The starting design is a 65-residue minibinder with four helices, set against a largely helical face of small ribosomal subunit protein uS15 from Thermus thermophilus.

Target sequence: PITKEEKQKVIQEFARFPGDTGSTEVQVALLTLRINRLSEHLKVHKKDHHSHRGLLMMVGQRRRLLRYLQREDPERYRALIEKLGIRG

Starting design: MSEDEELTEEEIYELMDKYPDQLHEVIKLLIEGESDEKVKEVASELGPEEKKRLVKSLLDFMENN

Predicted starting complex, target first:
């Protein structure tokens, strides 16, 4: 499971200002941490359909946040996807 | 054949079991943030119509949940 320390490190890395726990960048980064961890789980547990369903829900949620950011602030969007290594 | 057929969750799970390598590839593309068009393109090049229906159903699930 994701530890408090791992979560806090991601928050600090993606925060837009001190104390930021809820900006789009932070939310997308936390989702990406969860997505990647669950993806590693599914490489071993290939028939875990409950977890596949959860993964798809998180990817969809991340997509919606990224589409929102792209509409509102394309420069922040581009910086975020580059930093995370995703294509949007 | 009917173009409006949607897969139930049970049918989706059955196809996921039937095509585990295809599922893995689709999931990888989705995690990397590839567009729906690219995901569908890869699926259409790799297999039978059932694989295309699986991919479409997964994409629809993401958008509706």
């Amino acid at each position: 499971p994701i530890t408090k320390e791992e979560k806090q490190k991601v928050i600090q890395e993606f925060a837009r200002f001190p104390g930021d726990t809820g900006s789009t960048e932070v939310q997308v980064a936390l989702l990406t941490l969860r997505i990647n961890r669950l993806s590693e789980h599914l490489k071993v547990h290939k028939k875990d359909h409950h977890s596949h369903r959860g993964l798809l829900m998180m990817v969809g949620q991340r997509r919606r946040l990224l589409r929102y950011l792209q509409r509102e602030d394309p420069e922040r969007y581009r910086a975020l996807i580059e930093k995370l290594g995703i294509r949007g | 054949m009917s173009e409006d057929e949607e897969l139930t969750e049970e049918e989706i799970y059955e196809l996921m079991d039937k095509y585990p390598d295809q599922l893995h590839e689709v999931i990888k593309l989705l995690i990397e943030g590839e567009s729906d068009e690219k995901v569908k393109e890869v699926a259409s090049e790799l297999g039978p119509e059932e694989k295309k229906r699986l991919v479409k159903s997964l994409l629809d699930f993401m958008e509706n949940n």

The binder's first helix meets target His49, His52 and Arg53, and its second runs past target His52, Leu55 and Ile35. The next loop and third helix bring acidic side chains to target Arg87 and Arg63, while the fourth covers target Leu56, Met57 and Val59. All structures and changes in binding described here come from computation, not experiment.

The first mutant, Met62Ile, alters a fourth-helix residue that rests on target Leu56, Val59 and Arg63. It is probably inferior to the starting design by the score and is dropped. Isoleucine keeps Leu56 and Val59 but exchanges Arg63 for target Gly60, suggesting that methionine's longer reach is useful.

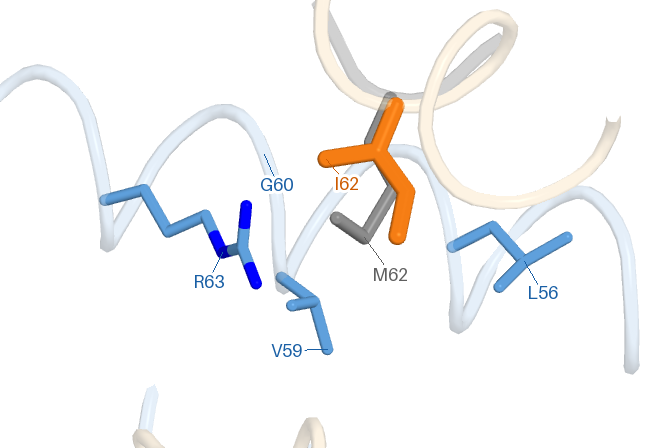
Met62Ile, with the old side chain gray, the new one orange, and target Leu56, Val59, Gly60 and Arg63 blue. Dashes in these pictures mark polar contacts in a single prediction; only those that persist from model to model count as bonds in the text.

Ile27Gln puts a polar group where the second helix touches target Leu55. Predicted binding is essentially unchanged, and isoleucine stays. Glutamine retains that contact and hydrogen-bonds to target His52, perhaps just repaying the cost of taking an amide out of water.

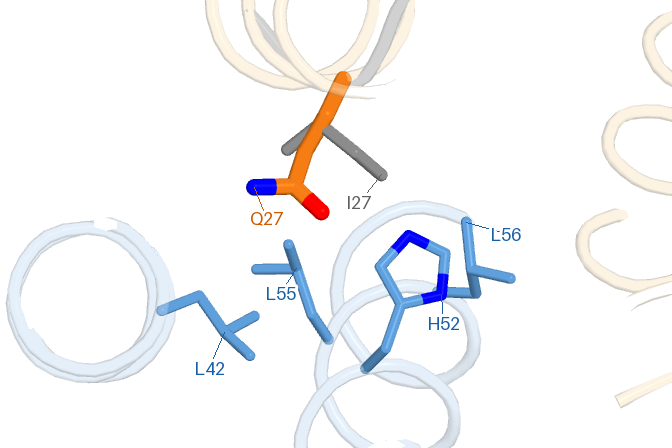
Ile27Gln with target Leu42, His52, Leu55 and Leu56.

Phe61Glu replaces a fourth-helix ring lying across target Arg53, Leu56 and Met57. The mutant is about level by the score and is not adopted. Glutamate gives up Leu56 and Met57 but forms a salt bridge with Arg53, and binder Tyr13 gains contacts with target His50 and Arg53. These changes may offset one another.

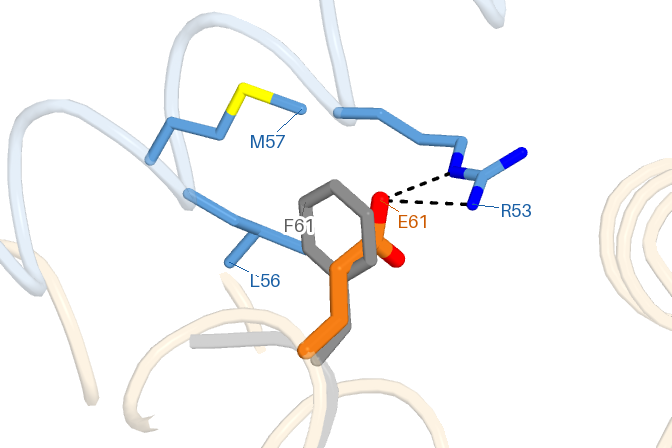
Phe61Glu with target Arg53, Leu56 and Met57.

Leu58Tyr enlarges a fourth-helix residue that only grazes target Leu56. There is no clear predicted gain or loss, so leucine remains. Tyrosine lies against Leu56 and hydrogen-bonds to target His52, but binder Leu23 loses His52, so one contact may simply substitute for another.

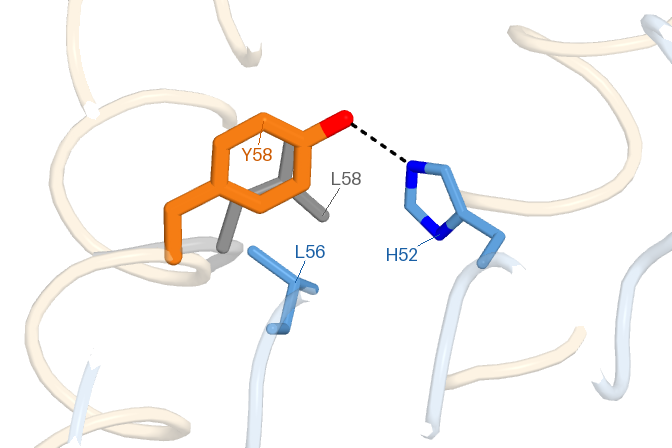
Leu58Tyr with target His52 and Leu56.

The next mutant combines His24Gln, Ile31Val and Glu32Asp in the second helix. His24 has no consistent partner, Ile31 touches target Ile35 and bonds through its backbone to target Arg62, and Glu32 shares a backbone hydrogen bond with target Arg87. The combination is superior by the score and becomes the best design so far. Val31 and Asp32 preserve those contacts, while Gln24 adds a hydrogen bond to the backbone of target Leu42. That bond may help, but no mutation can be credited individually.

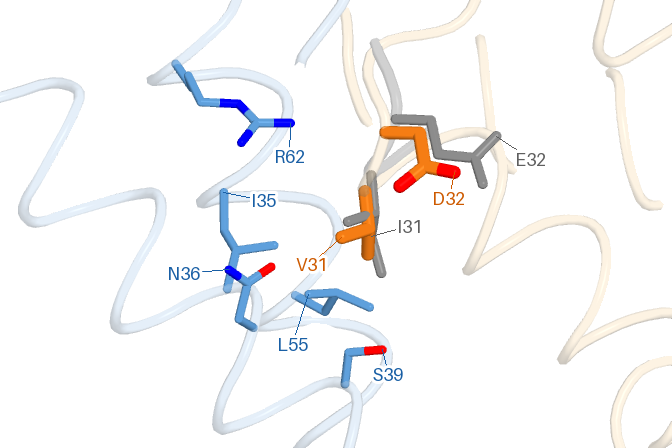
Ile31Val and Glu32Asp with target Ile35, Asn36, Ser39, Leu55 and Arg62.

On this background, Gly33Tyr, Phe61Val and Met62Leu change a loop glycine that brushes target Arg62, Arg87 and Gly88, plus two residues covering the patch around target Leu56. The predicted loss is large, and all three are discarded. The binder can no longer be placed reliably, so contacts cannot explain the result.

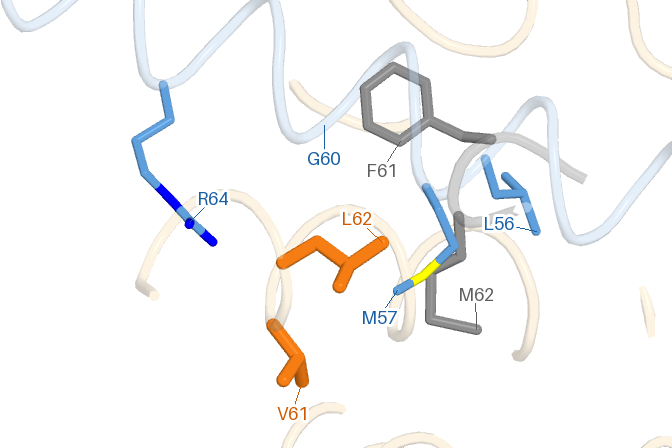
Met62Leu and Phe61Val with target Leu56, Met57, Gly60 and Arg64, the old binder overlaid on the new pose.

Gly33His alone adds a side chain at that same lightly engaged loop position. A predicted loss is probable, and glycine is retained. Histidine reaches target Leu66, but hydrogen bonds from binder Asp17 to target His49 and from binder Gln24 to target Leu42 disappear. Bulk in this loop may shift the whole binder.

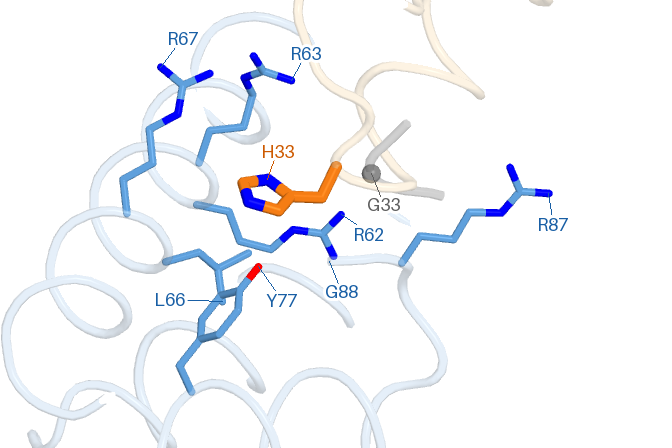
Gly33His among target residues including Arg62, Leu66, Arg87 and Gly88.

Asp36Ile removes the third helix's salt bridge to target Arg63. The result is a predicted gain, and the mutation is carried forward. Isoleucine rests against the same arginine, whose hydrocarbon stem plausibly suits a nonpolar neighbor. Binder Gly33 also gains a backbone hydrogen bond with target Gly88, and binder Ile27 reaches target His52, although Gln24 loses its bond.

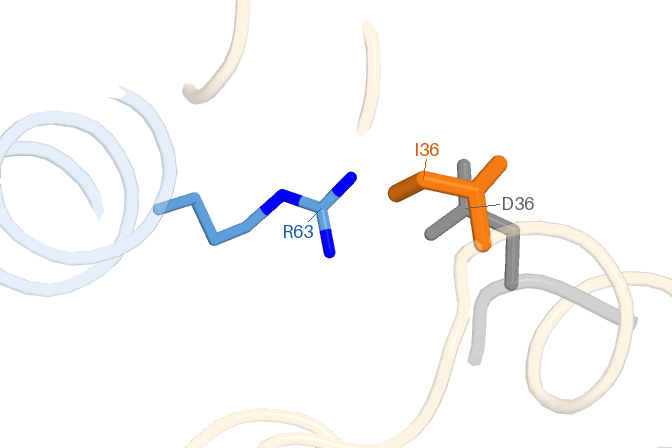
Asp36Ile beside target Arg63.

Tyr13Thr, Asp17His and Gly33Tyr come together next. In the first helix, Tyr13 touches target His49 and Arg53 and Asp17 hydrogen-bonds to His49, while Gly33 holds target Gly88. This mutant is far inferior to the best design so far by the score and is set aside. Thr13 and His17 hydrogen-bond to Arg53 and His49 respectively, and Tyr33 trades the Gly88 bond for contact with target Arg87. The salt bridge from binder Glu9 to Arg53 and the backbone bond from binder Leu30 to target Arg62 both vanish, which may outweigh the new contacts.

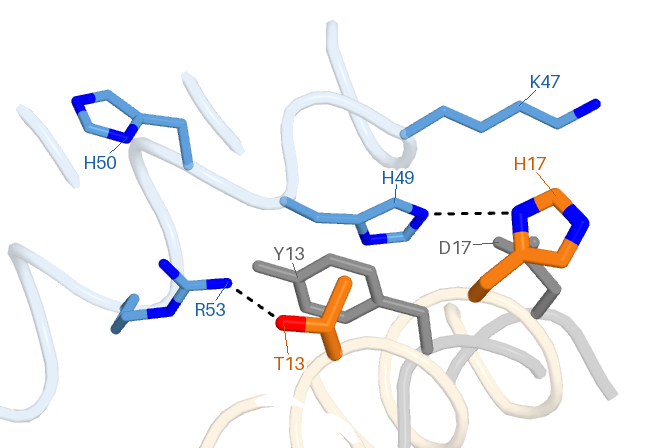
Tyr13Thr and Asp17His with target Lys47, His49, His50 and Arg53.

Asp17Gln, Glu34Trp and Asn65Ile alter the hydrogen-bond partner of target His49, a loop residue salt-bridged to target Arg87, and the terminal residue whose backbone bonds to target Arg64. They bring a large predicted loss and are not kept. No dependable binding arrangement emerges. Removing two acids opposite a basic surface could contribute, but the cause is unresolved.

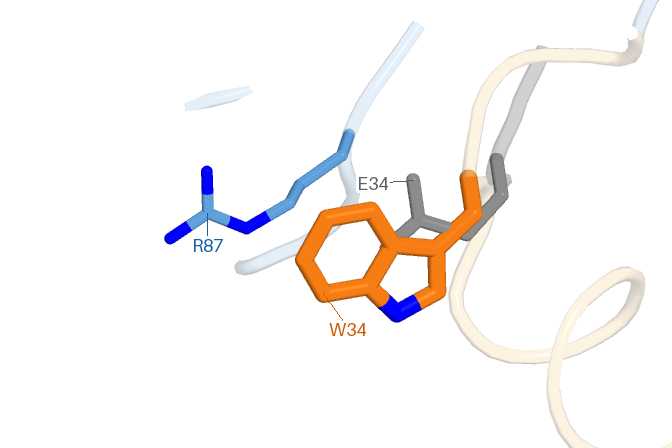
Glu34Trp beside target Arg87.

Glu10Asp, Ile36Val and Leu58Tyr change, respectively, a first-helix residue with no regular partner, the contact with target Arg63, and a contact with target Leu56. By the score the mutant is far inferior, and it is dropped. Asp10 remains unengaged, Tyr58 again bonds to target His52, and Val36 scarcely reaches Arg63. Since Leu58Tyr alone is neutral in the starting design, the shorter valine is a reasonable suspect, though it is not tested separately.

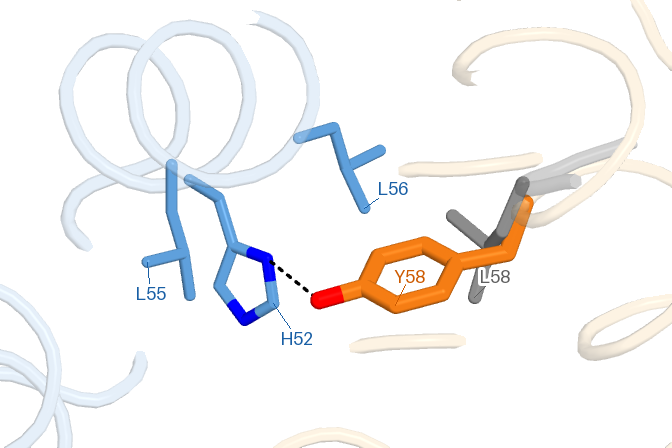
Leu58Tyr with target His52, Leu55 and Leu56.

Tyr13Asp, Met16Leu and Glu34Met replace two first-helix residues that together cover target His49, His52 and Arg53, along with the acid paired with target Arg87. A large predicted loss follows, leaving the best design so far unchanged. The modelled placement is too uncertain to show why. This mutant shares the removal of Glu34 with another that fares badly, hinting that its salt bridge matters.

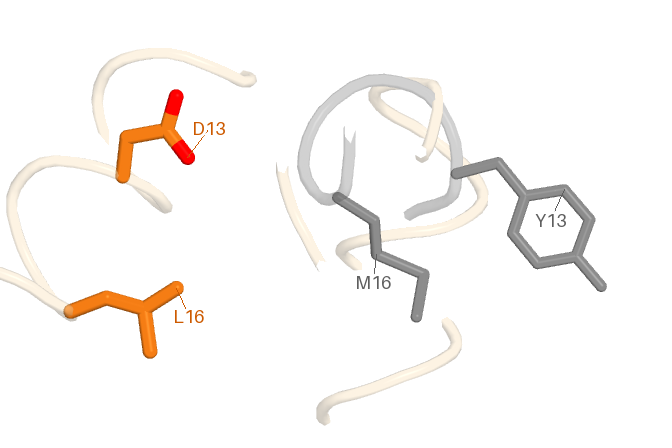
Tyr13Asp and Met16Leu, with the old binder overlaid on the new pose.

Phe61Glu is now made in the best design so far, where the ring still spans target Arg53, Leu56 and Met57. This time it is far inferior by the score, and phenylalanine stays. Glutamate again pairs with Arg53 and leaves the nonpolar patch, and binder Leu30 loses its backbone bond to target Arg62. Whether charge can compensate for the ring apparently depends on the rest of the interface.

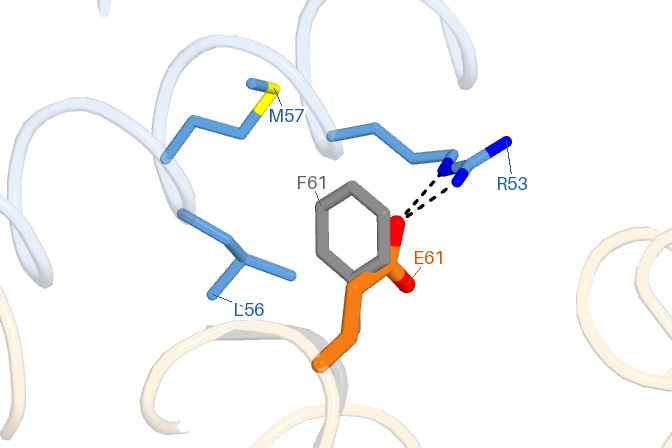
Phe61Glu alongside target Arg53, Leu56 and Met57.

Tyr13Asp alone replaces the ring touching target His49 and Arg53. It yields a predicted gain and is kept. Aspartate maintains the His49 contact and joins binder Glu9 in salt-bridging Arg53, although Gly33 loses its bond to target Gly88. Charge pairing is the likely benefit, and the earlier triple mutant shows how a combination can conceal a favorable mutation.

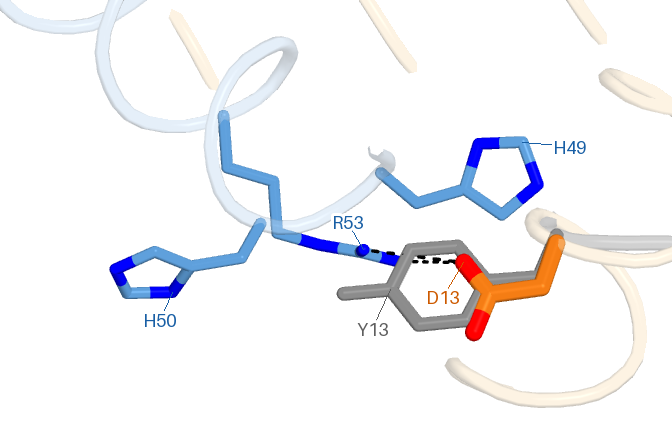
Tyr13Asp with target His49, His50 and Arg53.

The best design overall carries Tyr13Asp, His24Gln, Ile31Val, Glu32Asp and Asp36Ile. It is far superior to the start by the score, and its interface is predicted with confidence.

Final design: MSEDEELTEEEIDELMDKYPDQLQEVIKLLVDGESIEKVKEVASELGPEEKKRLVKSLLDFMENN

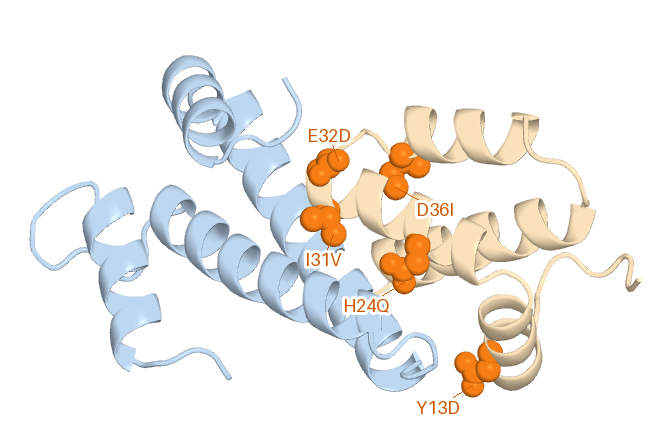
The final complex, with the target pale blue, the binder pale orange and the mutated side chains as orange spheres.

Against this target, the predictions favor acids at binder positions 9 and 13 facing target Arg53, with binder Met16 and Asp17 engaging target His49. They favor nonpolar cover from binder Leu23, Ile27 and Val31 over target His52, Leu55 and Ile35, and from binder Leu58, Phe61 and probably Met62 around target Leu56. Not every arginine calls for an acid, since isoleucine at binder position 36 is preferred to aspartate beside target Arg63. The predictions argue against trading the binder's Phe61 ring for a charge and, more tentatively, against enlarging Gly33, shortening Ile36 or removing the Glu34 acid. Extra hydrogen bonds to target His52 bring no predicted gain by themselves.